The target is a glyoxalase/fosfomycin resistance/dioxygenase domain-containing protein from Eubacteriales: MEFMIQLYVSNAEEAIALYKEAFDAELKCIDYTPERTVLHSEIEAYGQKIAIATAEDTPVTGTVFQIDVKMKKEEDVRRAYEILKEDSVVNVPLGPCFFSPCMVDFVDKFKVRWCLFVI

The starting binder is an antibody Fv: VH: EVQLVESGGGLVQPGGSLRLSCAASGFTFSRYFMHWVRQAPGKGLEWVAYIMVADGYAYYADSVKGRFTISADTSKNTAYLQMNSLRAEDTAVYYCARRPLRLKIYGLDYWGQGTLVTVSS VL: DIQMTQSPSSLSASVGDRVTITCRASQSIDNDLAWYQQKPGKAPKLLIYSASSLQSGVPSRFSGSRSGTDFTLTISSLQPEDFATYYCQQGDSNPWTFGQGTKVEIK

The predicted pose of the binder on its target:
């Protein structure tokens, strides 16, 4: 059994491009609707997949979930955040915290909440 | 055309200071890490430091930590290496090199021609 | 620090020979390995990044491979312009480290 996170975003092609850059991900598959929105896609980074599709409504950030990304090096956190930070809302600024020498907690332009960190 | 041009090398006495410059052109400077790598005469390559241009995060080799400071000025598209408390073992050709921020490149894809630093009495 | 051990330290070869140079990392570095070529009096030139990816503008006779912590640069048919010193380099962990170099000389 494996779990996979499914993201629904307003501009899925833009999100795919941004997350590929931020996480050094590879696009594994993409399927389109007849209206040329993204019906389904999968990106893979570090052997793990995230699915991305076009939202039918305006996405909102809920209070229940965030995606925690444990990264190998501090530069990886800084690189990914530099790519994702435009039009983001920061919850905890980039820097040390009680569990990590380098973490950032934010909501990106697609309304996805991330915590990027190293141990 | 991508260009990296080092300058500021020369002869300096032990304990002295020097600032190297790496003028960049032909690419978006803030989308890169800038590195300094040195090579003593007749020897191999030794990594010195890097900086993430966009946010100023830097890391140093233990042999230079506390003595050297890497910096970047995005308004001038220039990286710097401030070298203080120079020692004879710092004598080398100093290269600047770049690494893309975005790409799966774990290597330095473009290098300058180098500038010689000689530390001798 | 991760030590990068190259072998051989030098070799002599003829034009047309197949040449292999190896680099062993002291611990796992994933695919975070690059190969460089350096000619006398010149800056190093990136040949291979991410262990096996060929840099743009580099001839296809150059290739890189990985087996665990052992990395190999192969020149399938040595050309006159390939006589140089070759370095491996890891970027998986700070500080970045280079191998000591392998000099390829004309026989």
């Amino acid at each position: 059994m494996e779990f996979m996170i499914q993201l629904y975003v307003s501009n899925a092609e833009e999100a795919i491009a941004l997350y590929k850059e931020a996480f050094d991900a590879e696009l594994k598959c993409i399927d389109y609707t007849p209206e040329r929105t993204v019906l389904h896609s999968e990106i893979e980074a570090y052997g793990q997949k995230i699915a991305i599709a076009t939202a039918e409504d305006t996405p909102v950030t809920g209070t229940v979930f965030q995606i925690d990304v444990k990264m190998k090096k501090e530069e990886d956190v800084r690189r990914a955040y530099e790519i994702l930070k435009e039009d983001s809302v920061v919850n905890v600024p980039l820097g040390p915290c009680f569990f990590s020498p380098c973490m950032v907690d934010f909501v990106d332009k697609f309304k996805v909440r991330w915590c990027l960190f190293v141990i | 055309e991508v260009q990296l041009v080092e300058s500021g090398g020369g002869l300096v006495q032990p304990g002295g200071s020097l600032r190297l410059s790496c003028a960049a052109s032909g690419f978006t400077f803030s989308r890169y890490f800038m590195h300094w790598v040195r090579q003593a005469p007749g020897k191999g390559l030794e990594w010195v430091a890097y900086i993430m241009v966009a946010d100023g995060y830097a890391y140093y080799a233990d042999s230079v930590k506390g003595r050297f400071t890497i910096s970047a000025d995005t308004s001038k598209n220039t990286a710097y290496l401030q070298m203080n408390s120079l020692r004879a073992e710092d004598t080398a050709v100093y290269y600047c090199a770049r690494r893309p921020l975005r790409l799966k490149i774990y290597g330095l894809d473009y290098w300058g021609q180098g500038t010689l630093v000689t530390v001798s009495s | 620090d991760i030590q990068m051990t190259q072998s051989p330290s030098s070799l002599s070869a003829s034009v047309g020979d197949r040449v292999t140079i190896t680099c062993r990392a002291s611990q796992s570095i994933d695919n975070d390995l690059a190969w460089y070529q350096q000619k006398p009096g010149k800056a190093p030139k990136l040949l291979i990044y991410s262990a096996s990816s060929l840099q743009s503008g580099v001839p296809s006779r150059f290739s890189g491979s990985r087996s665990g912590t052992d990395f190999t640069l192969t020149i399938s048919s040595l050309q006159p312009e390939d006589f140089a010193t070759y370095y491996c380099q890891q970027g998986d962990s700070n500080p970045w480290t280079f191998g000591q170099g392998t000099k390829v000389e004309i026989k």

The site centers on a highly charged target helix carrying E74, E75, D76, R78, R79, E82 and I83. K72 and K73 sit in the loop leading into it, with E21, D24 and Y46 nearby. Antibody residues are marked heavy or light, and unmarked residues belong to the target. Numbering runs sequentially along each chain and follows no antibody scheme.

At the start, CDR-H2 lies against that helix, CDR-H3 reaches from the helix to E21 and D24, and the light chain meets the two lysines. Every structure and binding outcome here is a computed prediction, and none has been measured. Each step makes substitutions in the incumbent, the best design so far.

What does heavy Y50F + Y57R + L103A + Y106F do? It scores about level with the starting design, which remains the incumbent. In CDR-H2, heavy F50 lacks the hydroxyl that hydrogen-bonded to E75 and only grazes that residue. Heavy R57 forms a salt bridge with E74 but also brings its positive charge close to R78. In CDR-H3, heavy A103 settles against D24 and R79, while heavy position 106 has no lasting contact with either ring. New hydrogen bonds link heavy Y59 to E74 and heavy K104 to D24, and heavy L101 loses touch with E82. These trades may simply cancel.

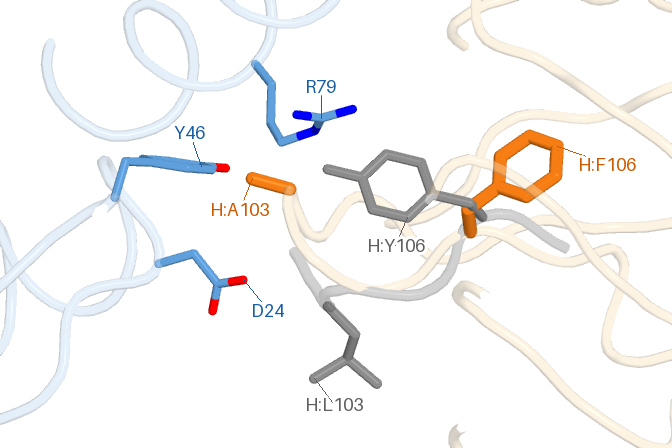
Heavy L103A + Y106F near D24, Y46 and R79, with the old binder laid onto the new pose, old side chains in gray, new ones in orange and target residues in blue. Throughout, dashed lines are the polar contacts of just the one model drawn; some don't hold up in repeat predictions, and the text doesn't count them.

How does heavy Y50P fare on its own? It is a predicted loss. The tyrosine hydrogen-bonds to E75, but the proline variant cannot be placed reliably on the target, so its contacts are unknown. Phenylalanine was tolerated here alongside other substitutions, which suggests that removing the ring or constraining the backbone costs more than removing the hydroxyl.

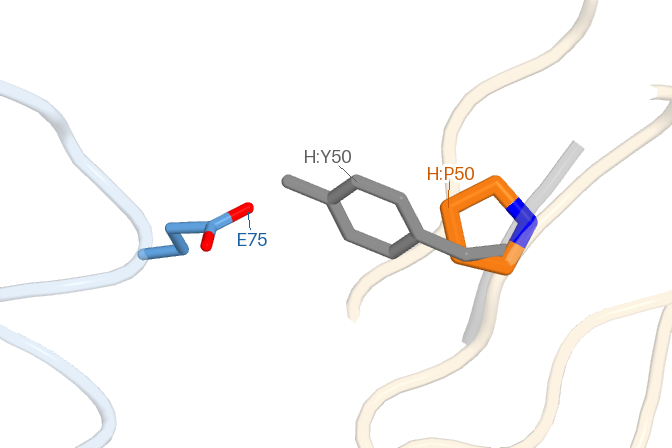
Heavy Y50P, shown with target E75.

What happens with heavy D55S + light D92S? The pair scores far below the incumbent. Heavy D55 in CDR-H2 forms a salt bridge with R78, and light D92 in CDR-L3 forms one with K72. Serine is short and neutral and can reproduce neither, and no dependable binding arrangement emerges. Losing charge pairs at two separate parts of the site is a plausible cause, though the share of each is unknown.

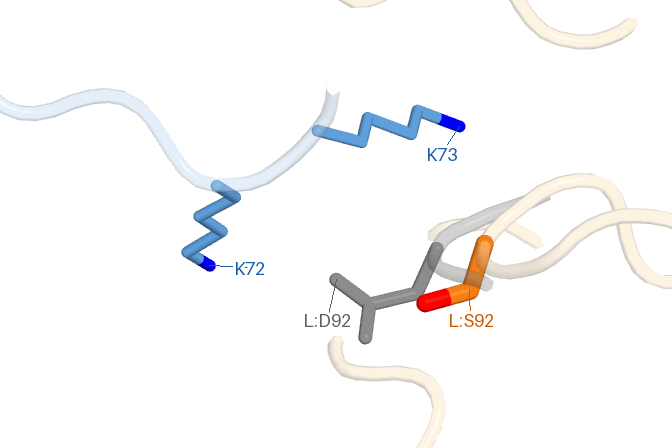
Light D92S beside target K72 and K73.

And heavy L101P, in CDR-H3? This is a poorer predicted binder. The leucine rests against R79 and E82 and makes a backbone hydrogen bond to R79. With proline, the antibody's placement becomes uncertain. Proline has less reach and restricts the backbone, so it could disturb both the packing and the shape of the loop.

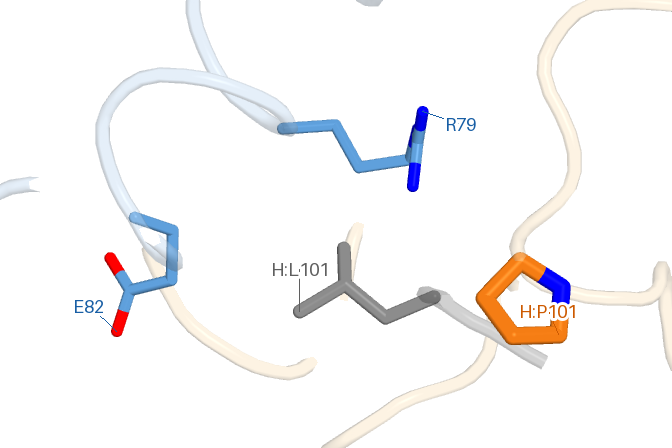
Heavy L101P with target R79 and E82.

Where does heavy Y50K + D55I land? Far below the incumbent, and without a trustworthy model of the complex. Lysine might seem a natural partner for E75, but it replaces a rigid, hydrogen-bonding ring with a flexible chain. Isoleucine, meanwhile, has no charge to offer R78. This is another large predicted loss involving heavy D55, although again a second substitution shares the blame.

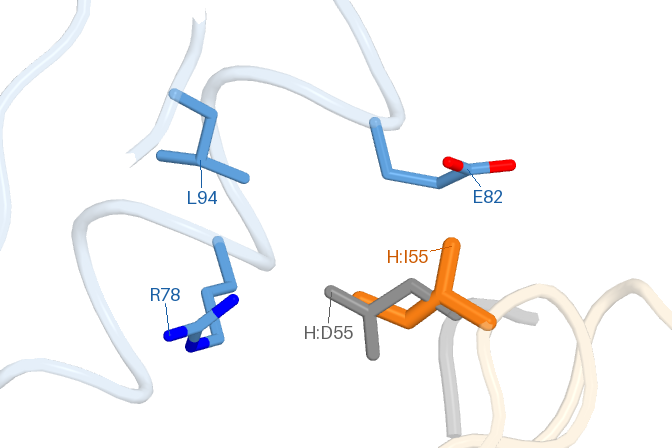
Heavy D55I among target R78, E82 and L94.

What is the effect of light S93T? Predicted binding is essentially unchanged, and the starting design stays. Neither serine nor threonine holds a steady contact with the target from this CDR-L3 position, so the added methyl group appears to have little to act on.

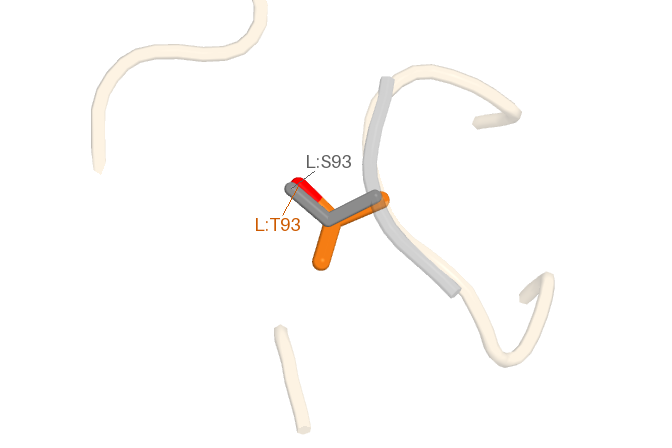
Light S93T, with no target residue close enough to draw.

How does heavy R102K + L103N compare? It scores above the incumbent, and both substitutions are carried forward. Heavy K102 lies against E21 much as the arginine did. Heavy N103 brushes D24 and R79 as the leucine did, and now E21 too. Elsewhere, heavy Y106 gains a hydrogen bond to D76, while heavy F33 loses its contact with E75 and heavy L101 its backbone bond to R79. These contacts do not clearly explain the gain. A polar residue may suit these charged surroundings better than a scarcely engaged leucine, but neither substitution is tested alone.

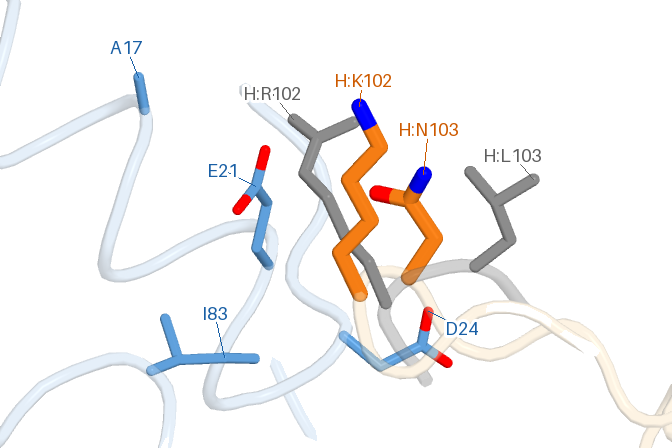
Heavy R102K + L103N with target A17, E21, D24 and I83.

What comes of heavy I105K, further along CDR-H3? The result is a predicted gain, and this design becomes the incumbent. The isoleucine had no stable contact with the target, whereas the lysine lies along D24 and forms a salt bridge with it. Heavy F33 regains E75, and heavy L101 recovers its backbone bond to R79 and also reaches I83, although the bond from heavy Y106 to D76 goes. Because this is a single substitution, the credit is its own. The likely reason is that a long, positive side chain now reaches an acidic residue at the edge of the site.

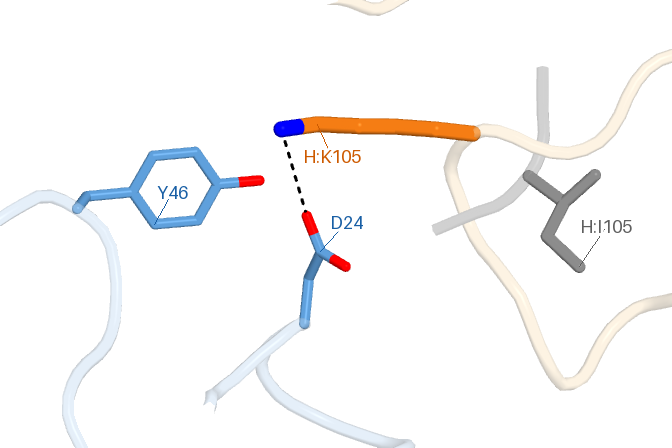
Heavy I105K next to target D24 and Y46.

What about heavy Y50H + M52D + L101V + K104Q? It is a much poorer predicted binder, and its position on the target is unresolved. In the incumbent, heavy Y50 engages E75, heavy M52 spreads across R78, R79 and E82, and heavy L101 covers R79, E82 and I83. Heavy K104 touches D24 and pairs with D76, though it is also near the positive K73. The substitutions shrink three packing side chains, put an acid near E82 and remove the charge facing D76. Any of these could contribute.

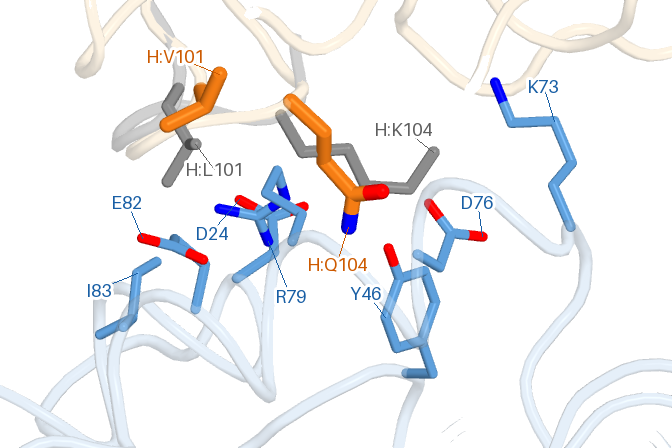
Heavy L101V + K104Q laid onto the incumbent's pose, with target D24, Y46, K73, D76, R79, E82 and I83.

How does light S93T behave in this newer background? It scores about the same as the incumbent and is not kept. The serine now lightly touches K72 and K73, and the threonine only K72. Such marginal contacts seem to count for little.

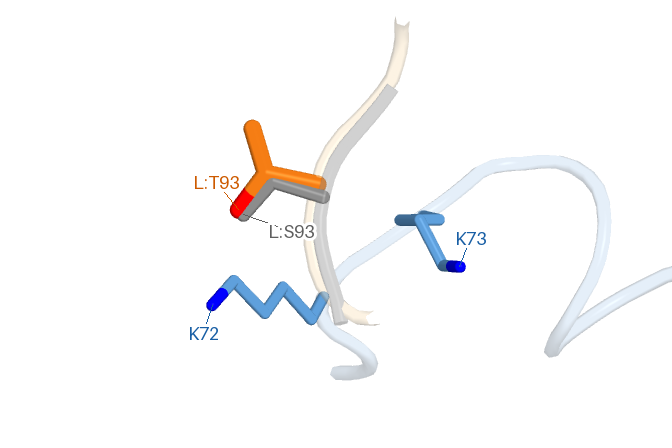
Light S93T near target K72 and K73.

What follows from heavy K102R + heavy N103D + light S93T + light W96R? A better predicted binder, and all four substitutions pass into the new incumbent. The restored heavy R102 keeps the contact with E21, adds a salt bridge to it and reaches I83. Heavy K104 also gains contact with R79. Heavy D103 only skims R79, as the asparagine did, and light T93 stays at the fringe of K72 and K73. Light position 96, in CDR-L3, has no persistent target contact before or after. Arginine's broad charged tip offers the most visible explanation, but it is not isolated here, and the starting design had the same arginine without that salt bridge.

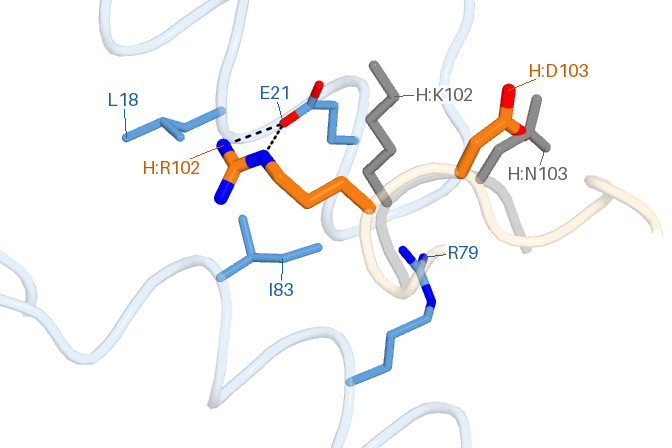
Heavy K102R + N103D with target L18, E21, R79 and I83.

How does the design respond to heavy A54K + heavy R99N + light D30Y + light D92E? With a large predicted loss. Heavy N99 gives up the salt bridge that arginine made from CDR-H3 to E75. Light E92 keeps the backbone hydrogen bond to K73 but loses the bridge to K72, despite having the same charge as aspartate. Heavy K104 loses its bridge to D76 as well.

Some changes look helpful. Light Y30, in CDR-L1, replaces an acid near D24 with a ring against Y46, and heavy K54 adds a salt bridge to the contact alanine had with E82, albeit close to the positive K85. They apparently cannot make up for the established charge pairs that disappear.

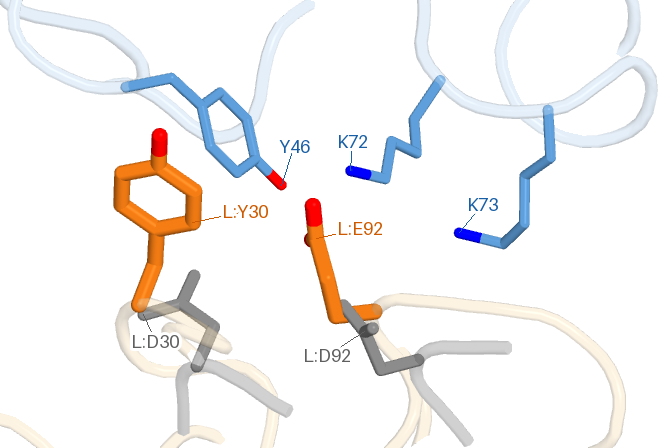
Light D30Y + D92E with target Y46, K72 and K73.

What does heavy Y50E + heavy R99K + heavy L101V + light D92S produce? A design that scores far below the incumbent. Heavy E50 puts a negative charge beside E75 where tyrosine offered a hydrogen bond, and heavy K99, though still positive, fails to keep arginine's salt bridge to the same residue. Heavy V101 retains the backbone bond and the E82 contact but no longer packs against R79 or I83. Light S92 keeps its backbone bond to K73 and loses the K72 bridge. Light N94 and light R96 pick up E75, yet these new partners seem an inadequate exchange for everything lost.

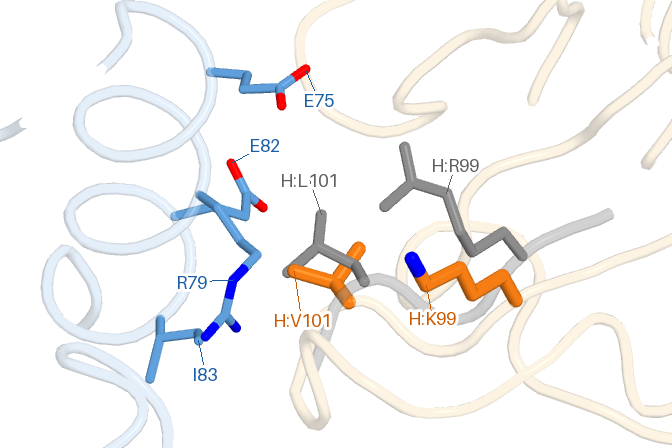
Heavy R99K + L101V with target E75, R79, E82 and I83.

Where does heavy F33R + Y50D + D55Y + Y57H stand? It is a far poorer predicted binder, for which no reliable complex is found. In the incumbent, heavy F33 from CDR-H1 joins heavy Y50 and heavy Y57 in surrounding E75 with aromatic rings, while heavy D55 pairs with R78. The variant replaces that whole group, potentially setting an arginine near R79 and an aspartate near E75. Lost packing and charge repulsion are both reasonable suspects.

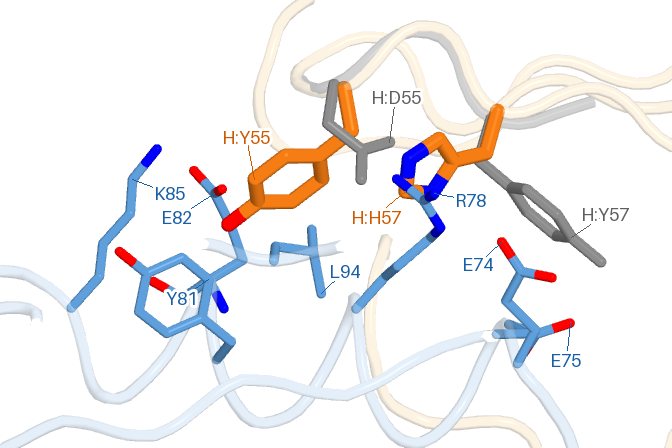
Heavy D55Y + Y57H laid onto the incumbent's pose, with target E74, E75, R78, Y81, E82, K85 and L94.

What does heavy L101K do by itself? It brings a large predicted loss. The lysine preserves the backbone bond to R79, still lies against R79 and E82, and even adds a salt bridge with E82. However, it loses I83, and heavy F33 loses R79. One reading is that this spot needs a branched, nonpolar side chain against I83 and the carbon stems of its charged neighbors. Partly burying a charge there may cost more than the salt bridge returns.

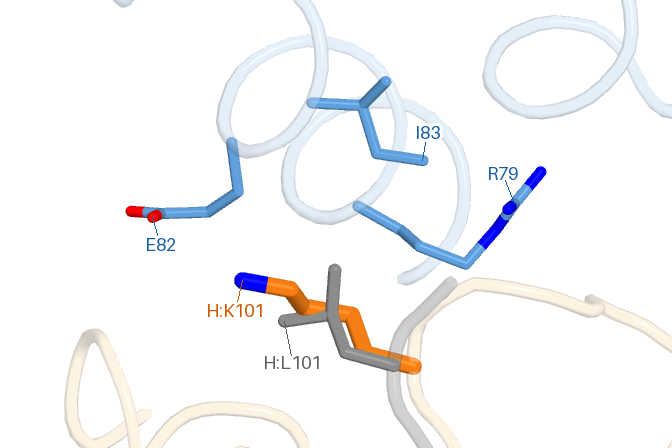
Heavy L101K against target R79, E82 and I83.

And how does heavy F33W + heavy Y57L + heavy R102K + light T93S fare? It scores far below the incumbent. Heavy W33 keeps R79 but loses E75, and heavy L57 keeps E75 and R78 but loses E74. Heavy K102 still touches E21, without the salt bridge or the I83 contact, and light S93 drops its faint contacts with the lysines. Although light N94 gains a hydrogen bond to E75, heavy R99 loses its bridge there, heavy Y50 its packing, and heavy L101 its hold on I83. Modest-looking substitutions seem, together, to unsettle residues that were never changed.

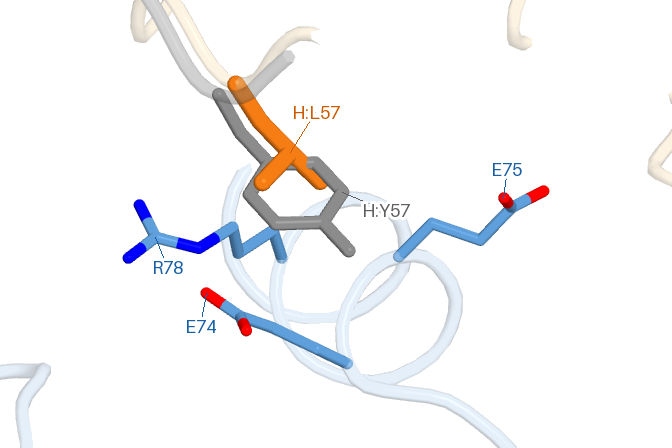
Heavy Y57L with target E74, E75 and R78.

The best design overall is the one produced by heavy K102R + heavy N103D + light S93T + light W96R. It scores far above the start, and its interface is predicted with confidence. Since heavy position 102 has returned to arginine, the net change is heavy L103D + heavy I105K + light S93T + light W96R.

Its sequence is: VH: EVQLVESGGGLVQPGGSLRLSCAASGFTFSRYFMHWVRQAPGKGLEWVAYIMVADGYAYYADSVKGRFTISADTSKNTAYLQMNSLRAEDTAVYYCARRPLRDKKYGLDYWGQGTLVTVSS VL: DIQMTQSPSSLSASVGDRVTITCRASQSIDNDLAWYQQKPGKAPKLLIYSASSLQSGVPSRFSGSRSGTDFTLTISSLQPEDFATYYCQQGDTNPRTFGQGTKVEIK

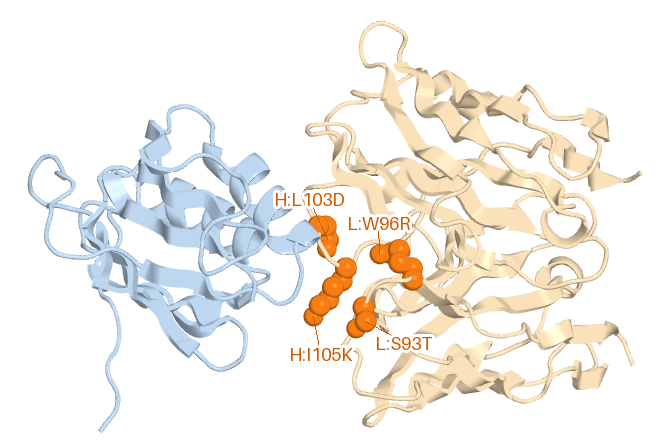
The whole final complex, with the target in pale blue, the binder in pale orange and side chains that differ from the start as orange spheres.

For this target, the predictions favor aromatic and nonpolar packing on the central helix, surrounded by matched charges. Heavy F33, heavy Y50 and heavy Y57 enclose E75, with heavy R99 supplying its salt bridge. Heavy M52 and heavy L101 cover the stretch from R78 to I83. Around this core, the favored designs keep aspartate at heavy 55 for R78 and at light 92 for K72, and present a positive CDR-H3: heavy R102 for E21, heavy K104 for D76 and heavy K105 for D24. Single substitutions support tyrosine at heavy 50, leucine at heavy 101 and lysine at heavy 105, while the rest is inferred from contacts and combined changes. Light 93 accepts either serine or threonine.

The predictions argue against proline at heavy 50 or heavy 101, lysine at heavy 101, and combinations that strip away the aromatic rings or existing salt bridges. Even a replacement of the same charge may fail to keep a bridge. They favor leaving the packed core intact and adding a complementary charge where an idle side chain can reach the rim of the site.